# Tuning an antibody Fv against a DUF6894 protein

The starting design is an antibody Fv modelled on the surface of a DUF6894 domain-containing protein from Bradyrhizobium. VH meets a basic patch and a nearby loop, while VL covers mostly hydrophobic residues.

Target: MARFYFNLEGKQNVDDPGGLAFENEPQAFRAAQRLATDLASVKPALRGKTCVVVTRKDRLESYYLSV

Starting design: VH: QVQLQQSGPRLVRPSQTLSLTCAISGDSISNKSVEWSWIRQSPSRGLEWLGRTFYDGSWRNDYAVSVKSRITVNPDTSRNQFTLQLNSVTPEDTALYYCARLRSSSEGSGTVIFDYWGQGTLVTVSS VL: QSALTQPASVSGSPGQSITISCTGTSSGIRLADAINWYQQHPDKAPKVLLYENSKRASGVSSRFSGSKSGNTASLTISGLQAEDQADYHCSSTDIFMGFVFGGGTKLTVL

Modelled complex:
């Protein structure tokens, strides 16, 4: 179990205030991919200009998924 | 087995603060794998998530946009319970209030579930 | 103004099968690949019935099944029984709104 945060960075900036606890990185990354896909559909102006940024509380690494 | 037991007043006057308590047995409020939420239910809005508190090494809160300016959810580690305070209530805050535990499902695609619920408290906001 | 749309009511006779739909707007259904379903009997709290679209919670009969196709999730109840009469709620997560529920479906068993 680790806590993962799903932020938006770019044309729109949103910080995830609480994140979600997942068993592993694959679970969190599937959730992030769904979010990126939904945003590309709902808010087309964000395409190519905003990323979903996945962070983990106990790690310094950030993972970027283009909207 | 986890049980959530609710308590608090059932009648609140407009402009006052609605306060409810949820006592936890069978789990710790400081369990890092779960989160503690308040949800309400009314005929006009159905089920509506209000906010959560959780412990991830520090205490954090997260609130629904619709109530964010009026809500506080507080943990009480010494009593293993958490509270809801909703300020400046109106008759539109009349609802059946539930506390619930949120966890990730242990299998699959990053879904979370409310797996244990309190018994519900019908709070009426009326003059 | 739920991001998840359910029919207000559905009815069926004992022994029949029924399906309850949950359709998201393009903004709401897609934070995760999973829709959850909650069953709520009168005067009781909801309890999780299905999670991750189709997985049954512990103790839930195999008469309850779920699927998702495109933007619509479905709960199917086969071999309807009187105790299936309840409200059924779908739910998902949303990065901006937190946790969202459908408007609920009242199932009547006639």
């Amino acid at each position: 179990m680790a806590r993962f945060y799903f932020n938006l960075e770019g044309k729109q900036n949103v910080d995830d205030p609480g994140g979600l606890a997942f068993e592993n990185e694959p679970q969190a990354f599937r959730a992030a991919q769904r979010l990126a896909t939904d945003l590309a559909s709902v808010k087309p102006a964000l395409r190519g200009k905003t990323c979903v940024v996945v962070t983990r509380k106990d790690r310094l690494e950030s993972y970027y998924l283009s909207v | 087995q986890v049980q959530l037991q609710q308590s608090g007043p059932r009648l609140v006057r407009p402009s006052q603060t609605l306060s409810l308590t949820c006592a936890i047995s069978g789990d710790s409020i400081s369990n890092k794998s779960v989160e503690w939420s308040w949800i309400r239910q009314s005929p006009s809005r159905g089920l509506e998530w209000l906010g959560r508190t959780f412990y991830d090494g520090s205490w954090r809160n997260d609130y629904a946009v619709s109530v964010k300016s009026r809500i506080t959810v507080n943990p009480d580690t010494s009593r293993n319970q958490f509270t809801l305070q909703l300020n400046s209530v109106t008759p539109e805050d009349t609802a059946l209030y539930y506390c619930a535990r949120l966890r990730s499902s242990s299998e699959g695609s990053g879904t979370v579930i409310f797996d244990y619920w309190g018994q519900g408290t019908l709070v009426t906001v009326s003059s | 103004q739920s991001a998840l749309t359910q029919p207000a009511s559905v009815s069926g006779s004992p022994g029949q099968s029924i399906t309850i739909s949950c359709t998201g707007t393009s903004s709401g259904i897609r934070l995760a690949d999973a829709i959850n379903w909650y069953q709520q009997h009168p005067d009781k709290a909801p309890k999780v019935l299905l999670y991750e679209n189709s997985k049954r919670a512990s103790g839930v009969s195999s008469r309850f099944s779920g699927s998702k196709s495109g933007n619509t999730a479905s709960l199917t109840i086969s071999g309807l029984q009187a105790e299936d009469q309840a409200d059924y709620h779908c739910s998902s997560t949303d990065i901006f709104m937190g946790f969202v529920f459908g408007g609920g479906t009242k199932l009547t068993v006639l």

Numbering runs sequentially along each chain, without an antibody scheme. VH Glu35 and Asp56 form salt bridges with target Arg3 and Lys57, respectively. VL Ile95, Phe96 and Phe99 together rest against target Phe6, Leu8, Val14, Leu20 and Leu35.

All structures and binding outcomes here are predictions, with no measurements behind them. Each mutant is built on the current lead, initially the starting design, and only improvements carry forward.

## 1. VH p.Phe54Trp

Would VH p.Phe54Trp bind better or worse than the current lead?

Result: Worse, by prediction.

VH Phe54, in CDR-H2, lies against target Arg3 and Gly18. The mutant cannot be placed reliably, so we can only suspect that the larger ring fits poorly.

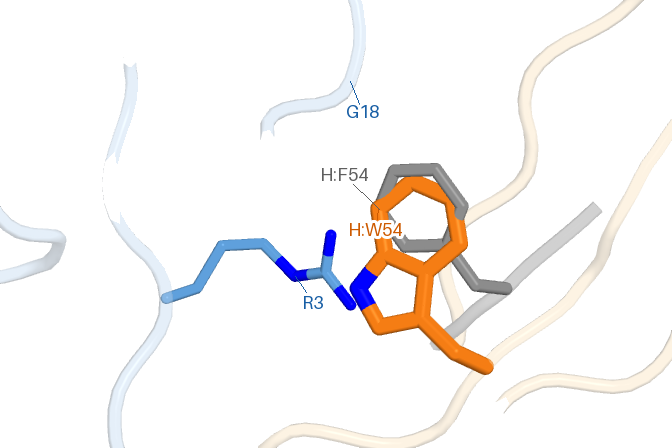
VH p.Phe54Trp, with the old side chain gray, the new one orange, and target Arg3 and Gly18 blue. In every panel, a dashed line is a polar contact in that particular model; the text goes by what most predictions agree on, which may be fewer bonds.

## 2. VH p.Asp56Glu and VL p.Ala32Trp

Do these replacements hurt binding?

Result: No, predicted binding is essentially unchanged.

The longer VH Glu56 keeps the salt bridge to target Lys57 and trades packing against Arg3 for a hydrogen bond to Tyr5. In CDR-L1, VL Ala32 grazes target Arg34, whereas tryptophan reaches Asp38. New contacts need not bring a net gain.

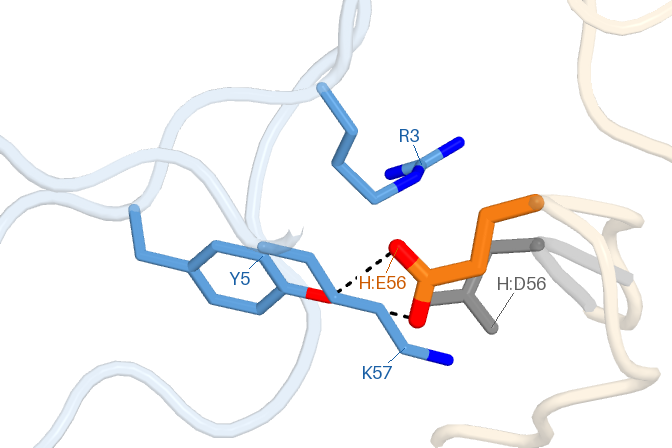
VH p.Asp56Glu beside target Arg3, Tyr5 and Lys57.

## 3. VH p.Glu35Trp and VL p.Arg30Lys

Is this pair helpful, harmful or neutral?

Result: Harmful to predicted binding.

Tryptophan removes the acid that pairs with target Arg3, while VL Arg30 has no stable contact to lose. The missing salt bridge is the likelier cause, but the replacements come together and the mutant's placement is uncertain.

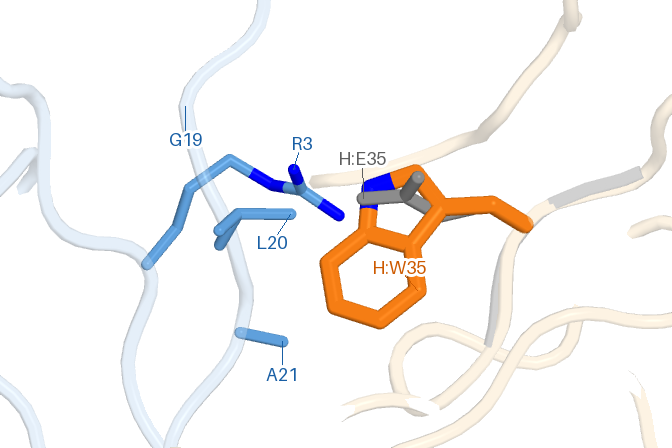
VH p.Glu35Trp laid onto the current lead's pose, with target Arg3, Gly19, Leu20 and Ala21.

## 4. VH p.Ser105Lys and p.Gly108Arg

What's the verdict on these CDR-H3 replacements?

Result: Unfavourable, with weaker binding expected.

VH Ser105 brushes target Gln27, and the VH Gly108 backbone hydrogen-bonds to target Arg30. No dependable complex emerges for the mutant. Added positive charge near that arginine, or lost glycine flexibility, could be responsible.

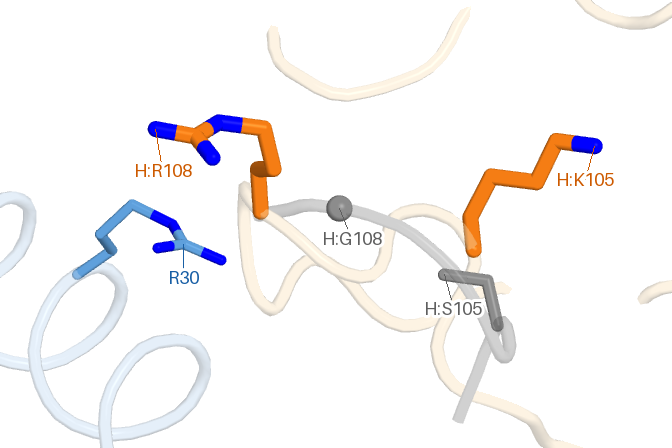
VH p.Gly108Arg and p.Ser105Lys with target Arg30.

## 5. VH p.Ser33Ile and p.Phe54Tyr

Would this mutant bind better or worse than the current lead?

Result: It is computed to bind worse.

VH Ser33, in CDR-H1, touches target Met1, and VH Phe54 meets target Arg3 and Gly18. Both side chains grow, and without a trustworthy pose this mutant alone cannot assign blame.

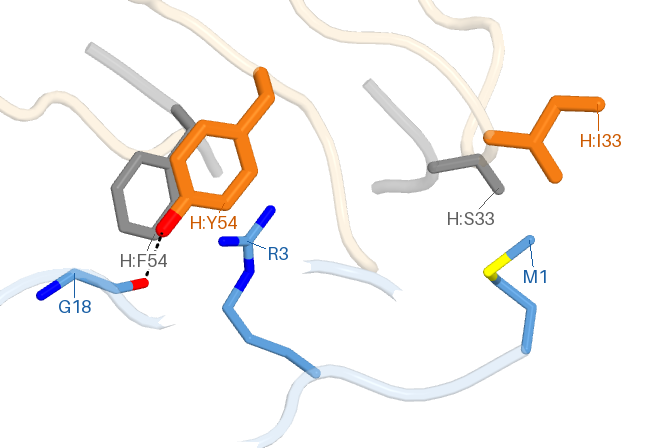
VH p.Phe54Tyr and p.Ser33Ile with target Met1, Arg3 and Gly18.

## 6. VH p.Glu35Val

Does VH p.Glu35Val hurt binding?

Result: Yes, predicted binding weakens.

The binding arrangement is again uncertain. Small valine and bulky tryptophan both remove the charge facing target Arg3, which suggests that the salt bridge matters more than size.

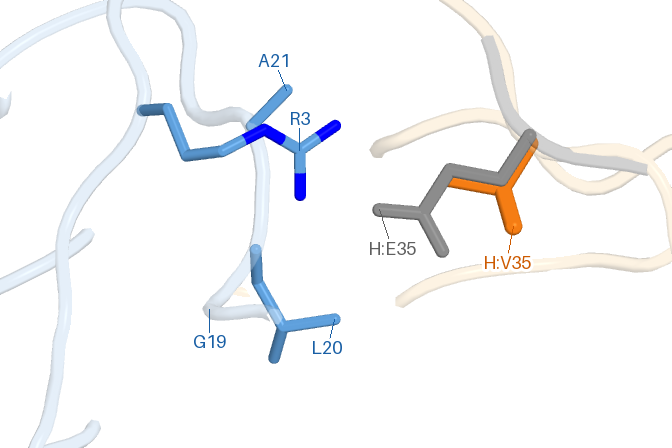
VH p.Glu35Val laid onto the current lead's pose, with target Arg3, Gly19, Leu20 and Ala21.

## 7. VH p.Phe54Tyr

On its own, does VH p.Phe54Tyr help, hurt or do neither?

Result: It hurts modelled binding.

One added hydroxyl leaves the pose unresolved. Since tryptophan also does worse, the space by target Arg3 and Gly18 may disfavour rings larger or more polar than phenylalanine's.

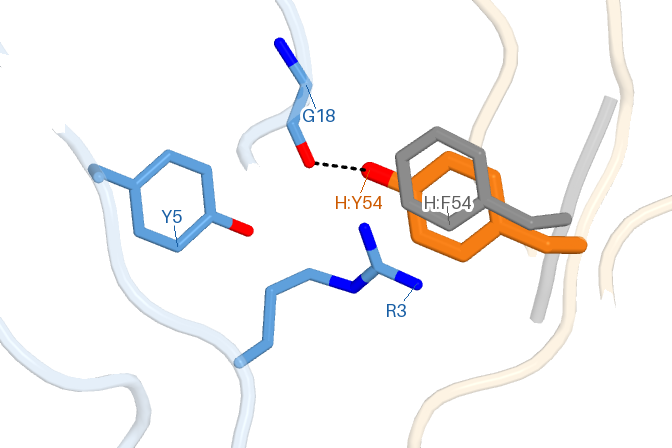
VH p.Phe54Tyr near target Arg3, Tyr5 and Gly18.

## 8. VH p.Ser33Val and p.Arg60Ala

What's the verdict on this pair?

Result: Neutral, with predicted binding about the same.

VH Val33 retains serine's contact with target Met1. VH Ala60, in CDR-H2, removes a positive charge near target Lys57, but VH Asp56 stops packing against that lysine, possibly offsetting any relief.

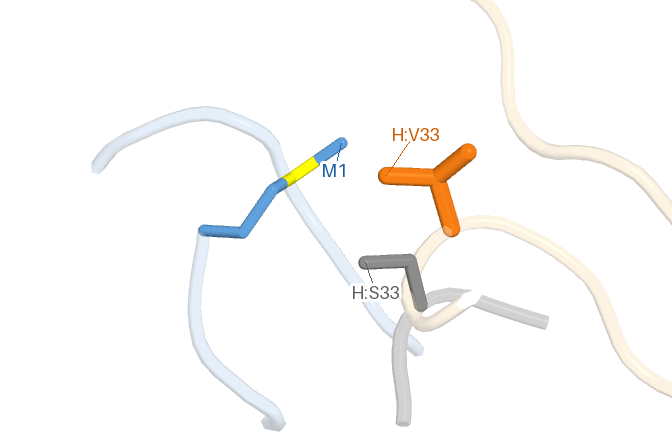
VH p.Ser33Val beside target Met1.

## 9. VH p.Arg60Phe

Would VH p.Arg60Phe bind better or worse than the current lead?

Result: Neither; the prediction is about the same.

Phenylalanine also removes the like charge near target Lys57, but only skims that residue, and VL Ile95 loses contact with target Phe6. Neutralising this position seems insufficient.

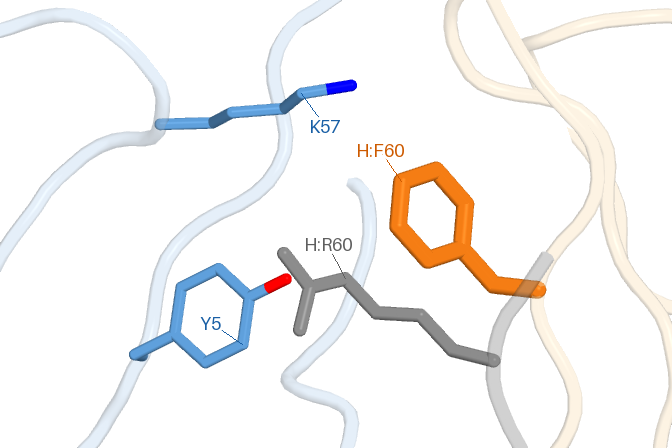
VH p.Arg60Phe with target Tyr5 and Lys57.

## 10. VH p.Thr111Leu

Does VH p.Thr111Leu hurt binding?

Result: No, computed binding hardly changes.

Neither side chain at this CDR-H3 position steadily engages the target. Elsewhere, VH Asp62 leaves target Pro17 and VH Gly108 loses its hydrogen bond to target Arg30, at little apparent cost.

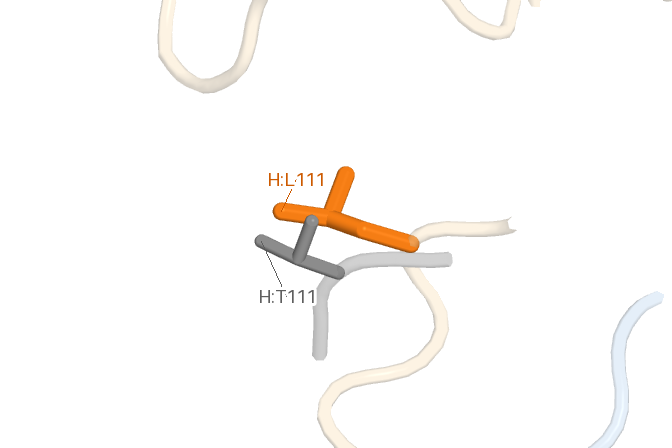
VH p.Thr111Leu, with no target residue close enough to draw.

## 11. VL p.Leu31Phe

How would you rate VL p.Leu31Phe: helpful, harmful or neutral?

Result: Neutral in the prediction.

This CDR-L1 leucine just reaches target Asp38, whereas phenylalanine settles against hydrophobic Phe6 and Leu35. Meanwhile VL Phe96 loses target Leu8, so gain and loss may cancel.

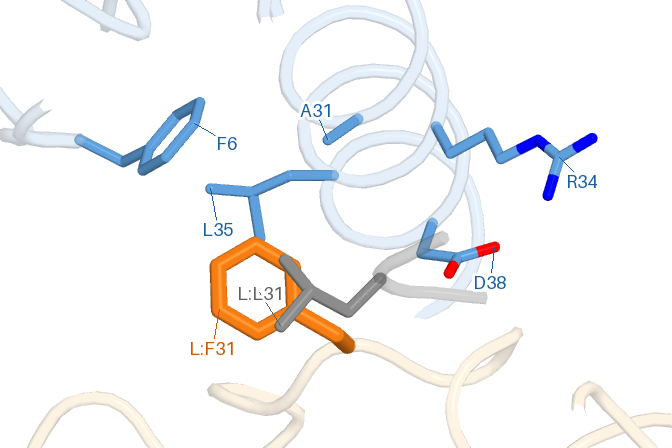
VL p.Leu31Phe among target Phe6, Ala31, Arg34, Leu35 and Asp38.

## 12. VL p.Thr93Tyr and p.Phe96Tyr

What's the verdict on these CDR-L3 replacements?

Result: Favourable. Predicted binding improves, and this mutant becomes the current lead.

VL Thr93 makes no lasting contact, but tyrosine hydrogen-bonds to target Asp16 and leans on Leu20, suiting both a charged and a greasy neighbour. VL Tyr96 keeps phenylalanine's contact with target Val14 but gives up Leu8, which VL Ile29 picks up. VH Asp56 also gains a salt bridge to target Arg3. Neither replacement is tested alone, so the credit stays with the pair.

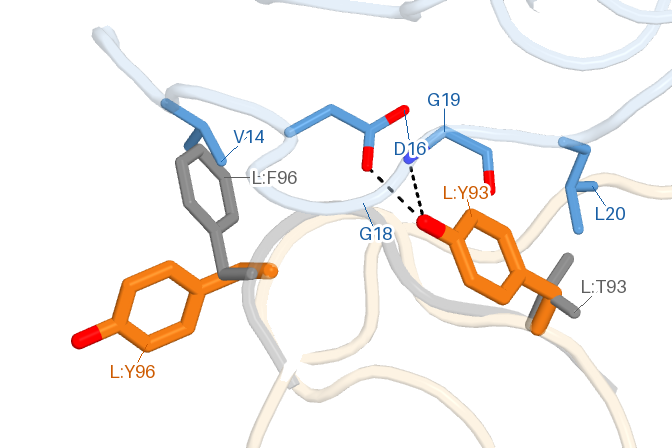
VL p.Phe96Tyr and p.Thr93Tyr, with the old binder laid onto the new pose, near target Val14, Asp16 and Leu20.

## 13. VL p.Tyr93Phe

Would VL p.Tyr93Phe bind better or worse than the current lead?

Result: It is expected to bind worse.

The ring still meets target Leu20, but the hydrogen bond to Asp16 disappears, as does the bridge from VH Asp56 to target Arg3. Only a hydroxyl is removed, suggesting that it helps anchor the interface.

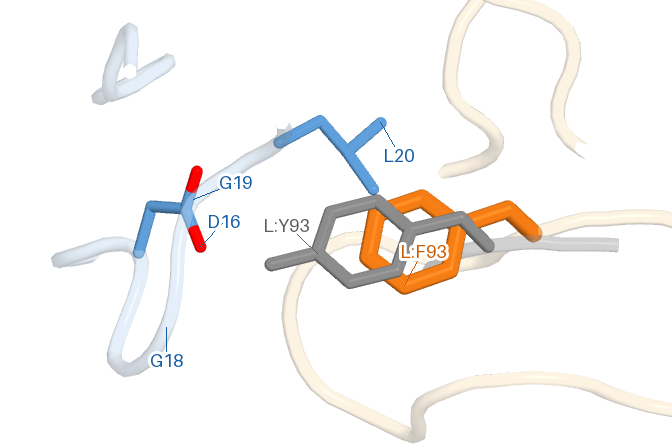
VL p.Tyr93Phe with target Asp16, Gly18, Gly19 and Leu20.

## 14. VH p.Ser104Tyr

Does VH p.Ser104Tyr hurt binding?

Result: No, it greatly helps predicted binding and joins the current lead.

Serine at this CDR-H3 position scarcely reaches target Met1 and Ala21. Tyrosine packs against both, adds target Leu20 and hydrogen-bonds to the Ala21 backbone. It probably fills underused space, outweighing the loss of VH Val112's contact with target Leu20.

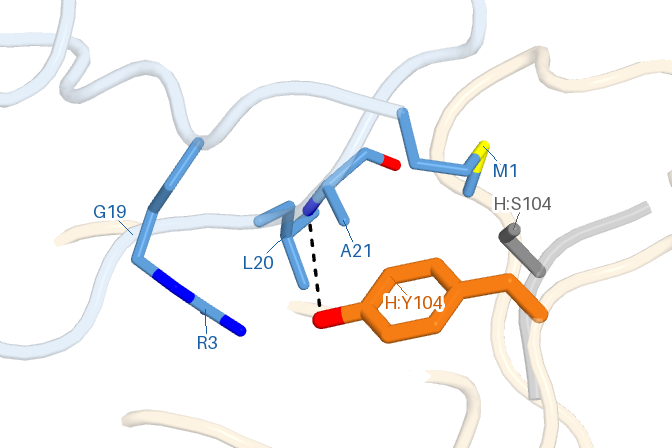
VH p.Ser104Tyr with target Met1, Arg3, Gly19, Leu20 and Ala21.

## 15. VH p.Arg60Asp and p.Ser109Lys

Is this pair helpful, harmful or neutral?

Result: Helpful to predicted binding, so both enter the current lead.

VH Asp60 reverses a charge that sat near target Lys57, though it only grazes Tyr5. In CDR-H3, VH Lys109 brushes target Phe22 and Gln27, as serine does. The new contacts lie elsewhere: VH Ser58 hydrogen-bonds to target Lys57, VH Val112 regains target Leu20, and VL Asp33 packs against target Arg34. An acid may suit the basic patch better than alanine or phenylalanine, but the two replacements' effects cannot be separated.

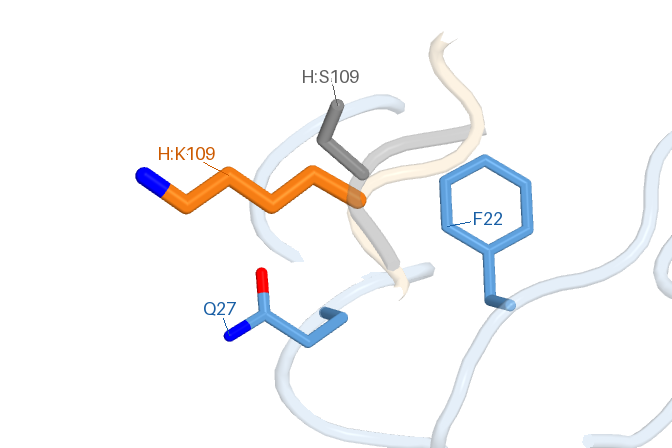
VH p.Ser109Lys near target Phe22 and Gln27.

## 16. VL p.Tyr93Arg

What's the verdict on VL p.Tyr93Arg?

Result: Strongly unfavourable, with far weaker predicted binding.

Arginine forms a salt bridge with target Asp16 and still touches Leu20. However, tyrosine's packing against Asp16 and its hydrogen bond to the target Gly19 backbone vanish, along with hydrophobic contacts elsewhere. Complementary charge apparently cannot replace the ring and hydroxyl.

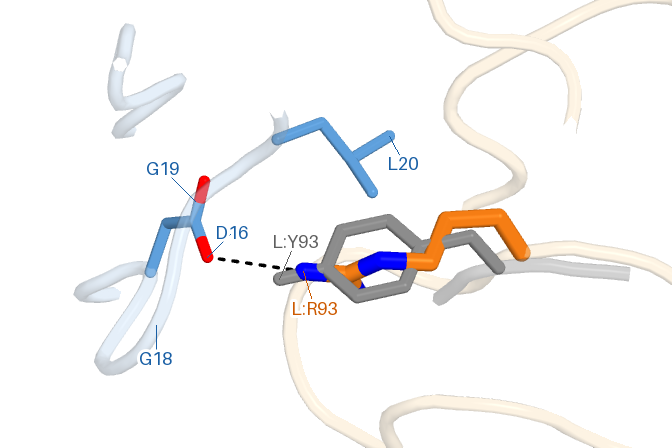
VL p.Tyr93Arg with target Asp16, Gly18, Gly19 and Leu20.

## What this target wants

The best design is mutant 15, which has a confidently modelled interface and is predicted to bind far better than the start. It carries VH p.Arg60Asp, p.Ser104Tyr and p.Ser109Lys, with VL p.Thr93Tyr and p.Phe96Tyr.

Final design: VH: QVQLQQSGPRLVRPSQTLSLTCAISGDSISNKSVEWSWIRQSPSRGLEWLGRTFYDGSWDNDYAVSVKSRITVNPDTSRNQFTLQLNSVTPEDTALYYCARLRYSSEGKGTVIFDYWGQGTLVTVSS VL: QSALTQPASVSGSPGQSITISCTGTSSGIRLADAINWYQQHPDKAPKVLLYENSKRASGVSSRFSGSKSGNTASLTISGLQAEDQADYHCSSYDIYMGFVFGGGTKLTVL

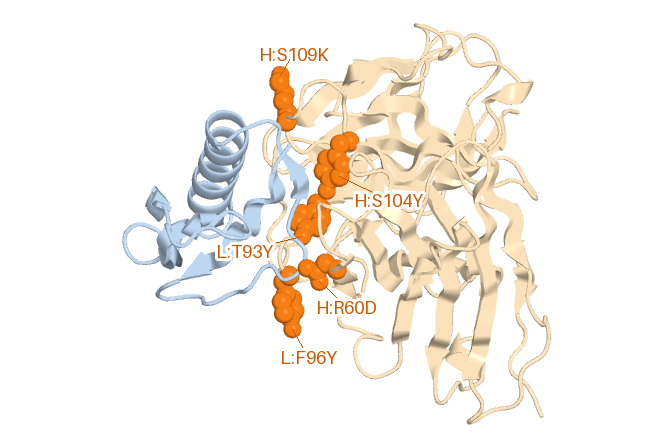
The final complex, with the target pale blue, the binder pale orange and side chains that differ from the start as orange spheres.

The predictions favour tyrosines at VL 93 and VH 104, which both pack and hydrogen-bond along target Asp16 to Ala21. They favour acids at VH 35 and 56, and possibly 60, facing target Arg3 and Lys57, with phenylalanine at VH 54. Nonpolar or aromatic side chains at VL 29, 31, 95, 96 and 99 cover the target's hydrophobic surface.

They argue against removing the VH 35 acid, enlarging VH Phe54, exchanging VL Tyr93 for phenylalanine or arginine, and making VH 105 and 108 basic together.